User: The target is a GntR family transcriptional regulator from Eubacteriales, possibly just one domain of it. What chemical problem does this site pose for a nanobody?

Target: MFSIDVSGREPIYIQIEKSIIKFINLGIYEENSPLPSVRSLAMELGINPNTVSKAYRDLEQQGVIYTIAGKGVFVNKTELESVHEKIASQIKAVVSDAKMAGMNKNDVVDIVNGVWRKSDD

Starting nanobody: QVQLQESGGGSVQAGGSLTLSCAASGYTGDIVLMGWFRQAPGKENEGVAAIGVRRGGATYADSVKGRFTISRDNAKDTVYLRMNSLKPEDTAIYYCASATVTPPTTRMYDYWGQGTQVTVSS

Advisor: The site mixes hydrophobic side chains, acidic groups and exposed loop backbone. A binder has to cover the greasy parts while giving polar groups partners to replace the water they lose. All structures and effects on binding here are computed by a prediction model, not measured in a laboratory. Numbering runs sequentially along each chain, without an antibody scheme.

User: What does P104L, in the binder's CDR3, do?

Advisor: It ranks far higher than the start and becomes the running best. Proline already lies against target F2, P36 and L41; leucine keeps these and reaches I20 too. The longer side chain probably fills this hydrophobic patch better, and binder L33 and P103 also settle against target Y29.

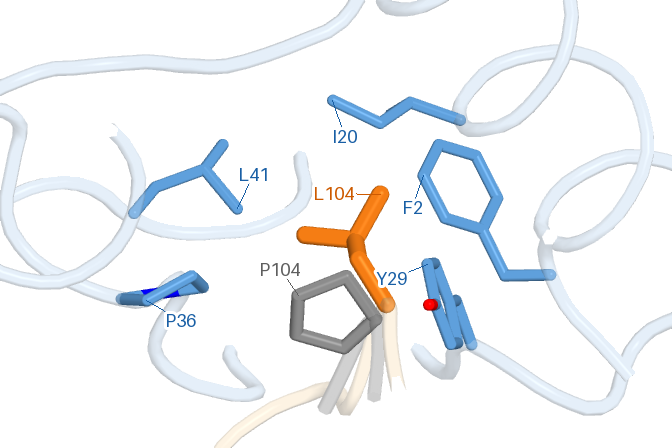
P104L near target F2, I20, Y29, P36 and L41, with the old side chain gray, the new one orange and target residues blue. The close-ups each come from a single predicted structure, whose polar contacts are dashed; some don't hold up in repeat predictions, and the text doesn't count them.

User: And R55L, in CDR2?

Advisor: It comes out behind the running best in the prediction. Leucine retains the backbone hydrogen bond to target E30 but cannot form arginine's salt bridge with target E81. Although binder R54 picks up that bridge, a greasy side chain seems a poorer neighbor for these glutamates.

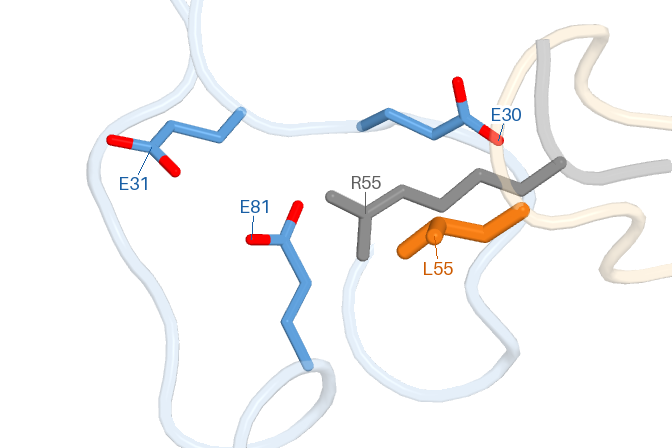
R55L with target E30, E31 and E81.

User: What about A58T, in the same loop?

Advisor: It is predicted to be neutral and is not kept. Alanine and threonine both only graze target L26 and I28, so the added bulk appears to find little use.

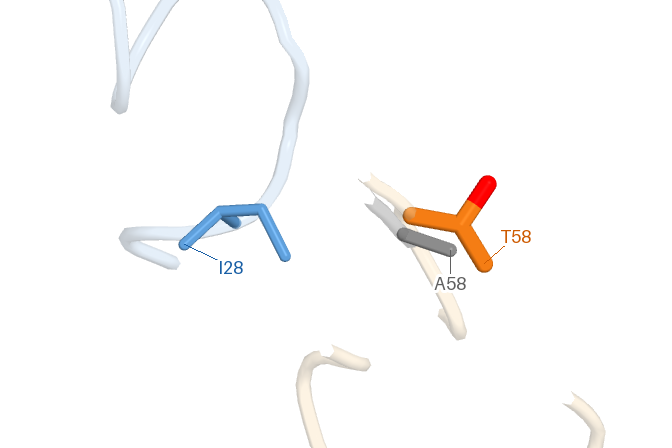
A58T beside target I28.

User: How does R55I fare?

Advisor: It ranks far lower, and the model cannot place the binder with confidence. Like leucine, isoleucine removes the charge near target E30 and E81. Its branching close to the backbone might also strain the loop, but there are no reliable contacts to check.

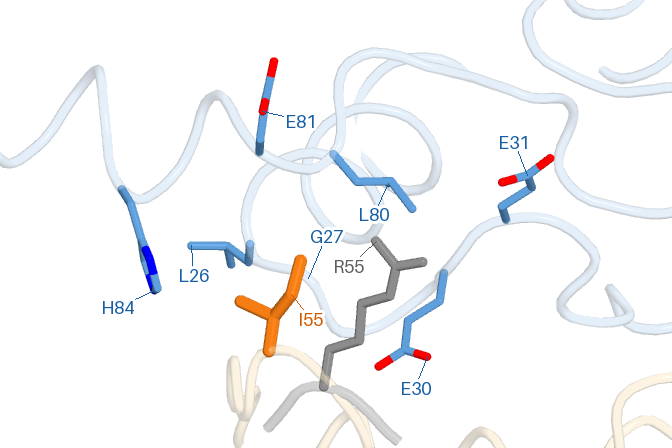
R55I with target residues including E30, E31 and E81.

User: What happens with T59N, also in CDR2?

Advisor: The ranking is about the same, so threonine stays. Asparagine keeps contact with target I28 and trades M1 for L26, apparently an even exchange.

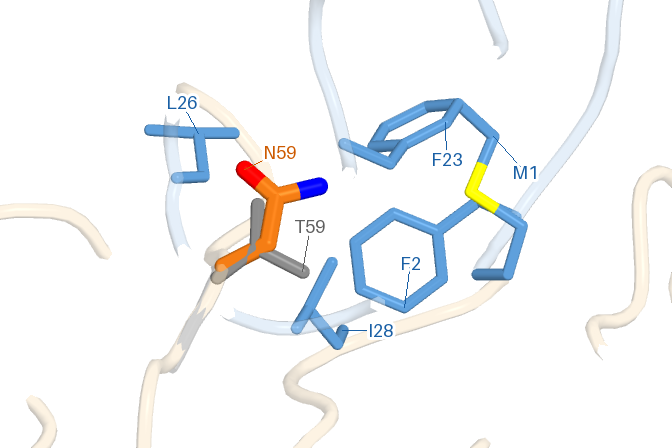
T59N near target M1, F2, F23, L26 and I28.

User: And G52K+P103F, spanning CDR2 and CDR3?

Advisor: The pair is far inferior by the score, with no trustworthy arrangement of the complex. Beforehand, binder G52 skims target I28 and E30, while P103 rests on target Y29 and hydrogen-bonds to it through its backbone. Lysine may crowd the interface, or losing proline may loosen CDR3; their effects cannot be separated.

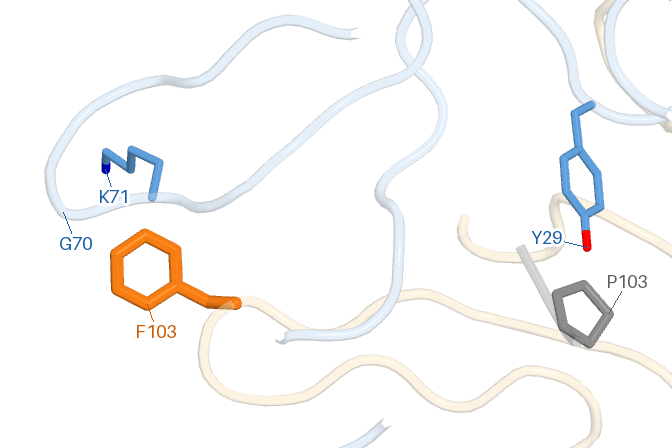
P103F, with the variant laid onto the earlier design's pose, near target Y29, G70 and K71.

User: What does L104I give?

Advisor: It is predicted to weaken binding. Of leucine's target partners, F2, I20, P36 and L41, isoleucine retains only L41, and binder P103 loses its packing against Y29. Since these side chains are isomers, shape is the likely cause.

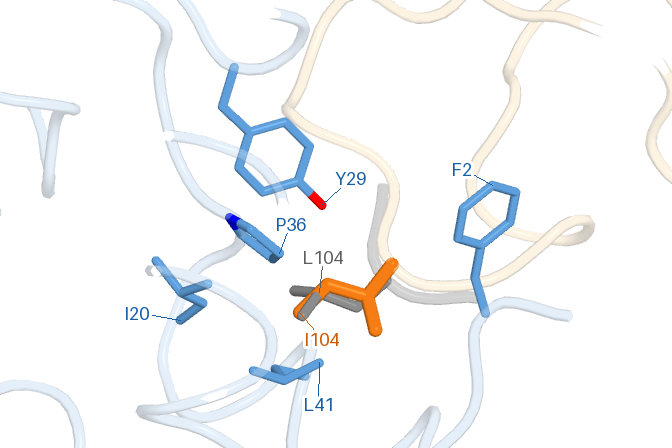
L104I among target F2, I20, Y29, P36 and L41.

User: How about L33N, in CDR1?

Advisor: It comes out level in the prediction and is set aside. Leucine's packing against target I28 and Y29 gives way to a hydrogen bond with the I28 backbone. CDR3 gains some packing while binder T102 loses a hydrogen bond to target P34, so the changes may cancel.

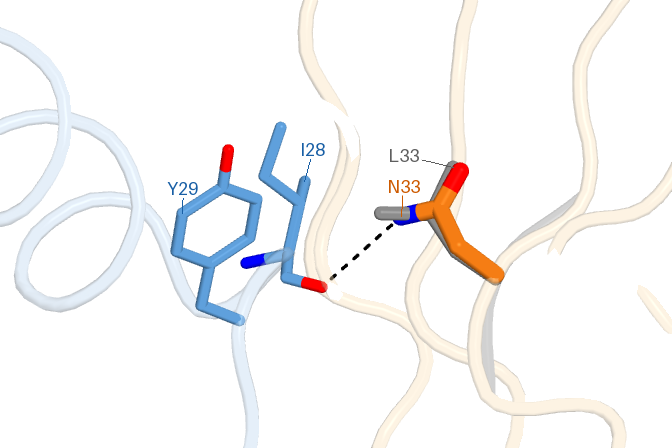
L33N beside target I28 and Y29.

User: And L33V+T106R, in CDR1 and CDR3?

Advisor: This variant ranks higher, and both substitutions join P104L in the running best. Valine preserves leucine's contacts with target I28 and Y29. Where T106 has no lasting partner, R106 forms a backbone-to-backbone hydrogen bond with target F2, and binder L104 adds another with target S3. Securing the target's N-terminal segment could explain the gain, though neither substitution can be credited alone.

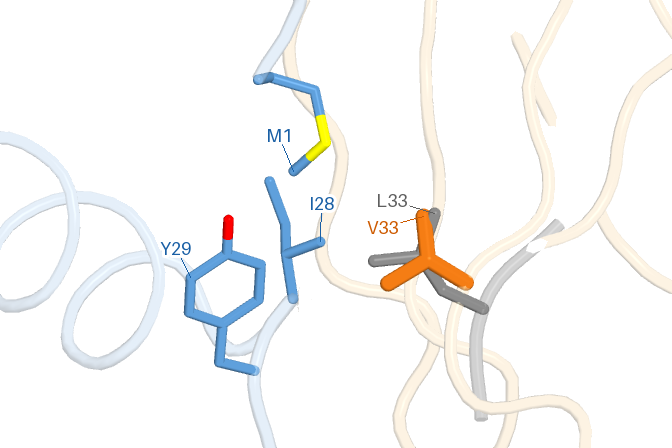
L33V near target M1, I28 and Y29.

User: What is the effect of L104M?

Advisor: It is predicted to be neutral, and leucine remains. Methionine still reaches target I20 and L41, plausibly because it is long and flexible. Contact with target I4 and the backbone bond to S3 disappear, as does some binder packing against Y29, so the contacts do not fully explain the tie.

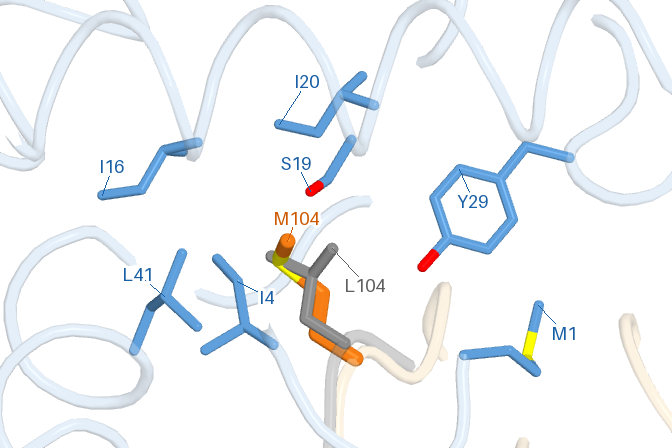
L104M with target residues including I4, I20, Y29 and L41.

User: What about V32K+G57F, in CDR1 and CDR2?

Advisor: The pair is predicted to be strongly deleterious, leaving the binding geometry uncertain. In the running best, binder V32 leans on target S33 and G57 brushes target L26, G27 and I28. Either larger side chain might not fit, and the blame cannot be assigned.

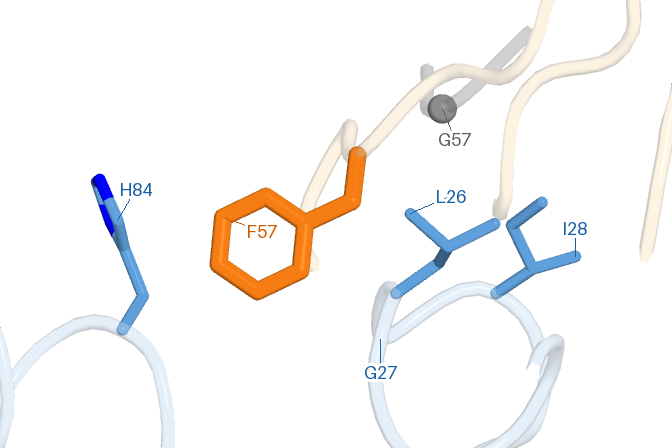
G57F near target L26, G27, I28 and H84.

User: How does Y109F, in CDR3, do?

Advisor: It comes out ahead in the prediction and is carried forward. Tyrosine has only glancing contact with target M1 and F2, whereas phenylalanine sits against F2. Removing the hydroxyl probably suits this hydrophobic neighbor. Binder P103 also shifts its contact from M1 to F2, and binder V53 gains a backbone hydrogen bond to target E30.

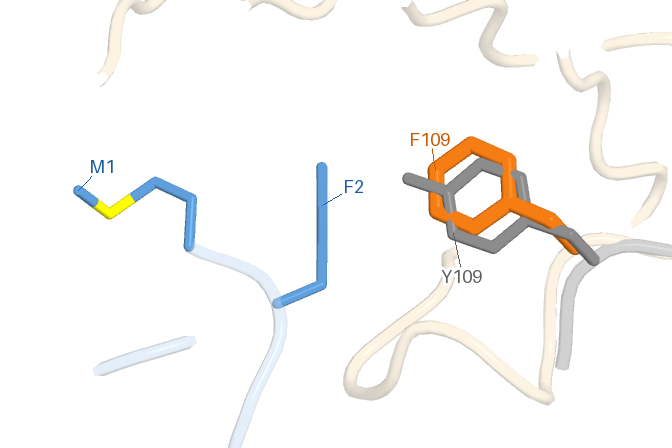
Y109F beside target M1 and F2.

User: And L104Y+R107K, both in CDR3?

Advisor: Together they rank lower. Tyrosine keeps target L41, reaches I16 and L45 and hydrogen-bonds to S19, but gives up I20 and the backbone bond to S3. Lysine still touches target E44, without arginine's salt bridge, and CDR2 loses some contact with E30. The new interactions apparently fail to repay these losses, though either substitution could be responsible.

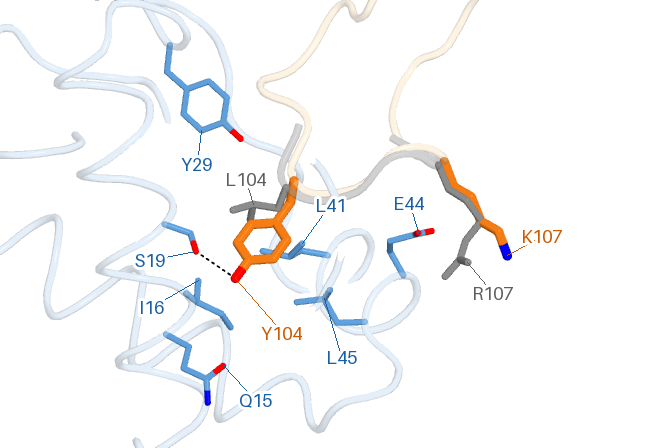
L104Y+R107K with target residues including I16, S19, L41, E44 and L45.

User: What comes of V33P+G57T, in CDR1 and CDR2?

Advisor: They fall far behind in the prediction. Proline retains target Y29 but loses I28, while threonine presses against target G27, which glycine only skirts. Binder V32 also loses target S33, and R54 its hydrogen bond to the E31 backbone. Either substitution may distort its loop. Both variants replacing G57 fare badly, but each carries another change.

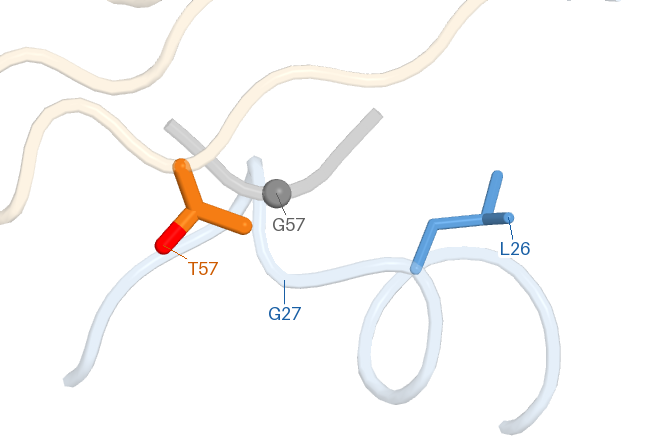
G57T near target L26 and G27.

User: And M108Y, in CDR3?

Advisor: It is inferior by the score. Tyrosine keeps methionine's contacts with target P36 and E44 and adds hydrogen bonds to S40 and the L41 backbone, while binder framework residue F37 loses target F2. The contacts do not clearly explain the drop; burying a hydroxyl may cost more than those bonds return.

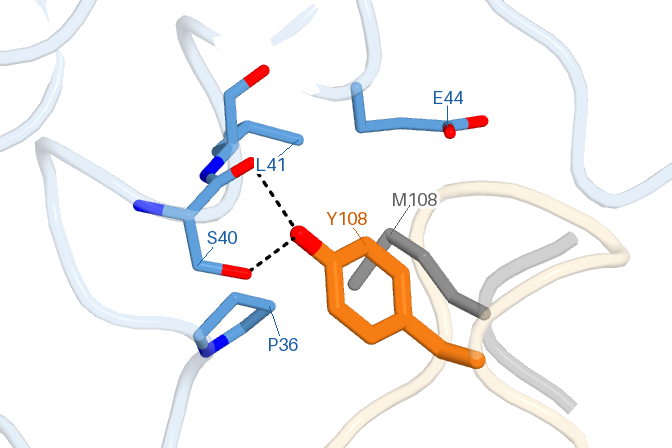
M108Y among target P36, S40, L41 and E44.

User: Which design is best overall?

Advisor: The one carrying L33V+P104L+T106R+Y109F. It ranks far higher than the start, with a confidently predicted interface.

Final nanobody: QVQLQESGGGSVQAGGSLTLSCAASGYTGDIVVMGWFRQAPGKENEGVAAIGVRRGGATYADSVKGRFTISRDNAKDTVYLRMNSLKPEDTAIYYCASATVTPLTRRMFDYWGQGTQVTVSS

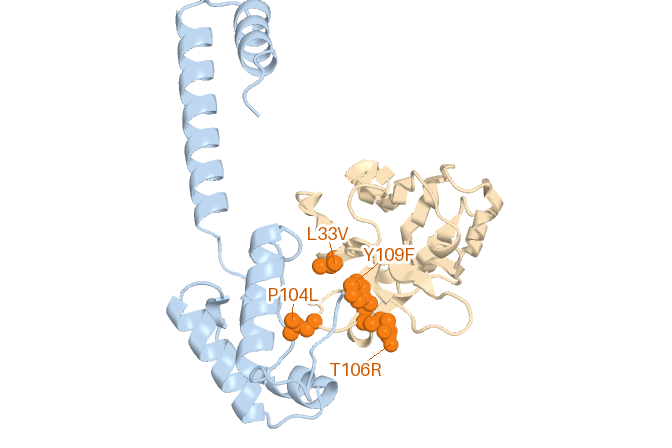
The whole final complex, with the target pale blue, the binder pale orange and side chains that differ from the start as orange spheres.

User: So what does this target want from a binder?

Advisor: The predictions favor a hydrophobic center flanked by positive charge. Binder position 104 suits leucine or methionine, reaching target I20 and L41. Phenylalanine at 109 joins binder F37, A50 and P103 around target F2, while V33 covers target I28 and Y29. Binder T102, L104 and R106 pair with the backbone of target P34, S3 and F2. On the acidic flanks, the favored design keeps R54 and R55 near target E30 and E81, and T105 and R107 at E44. Positions 58 and 59 tolerate the small polar residues tried.

The predictions disfavor aliphatic replacements at 55, isoleucine at 104 and tyrosine at 108. They also argue for caution with G52, G57, P103 and the other positions changed in the lower-ranking pairs, although that evidence never isolates one substitution.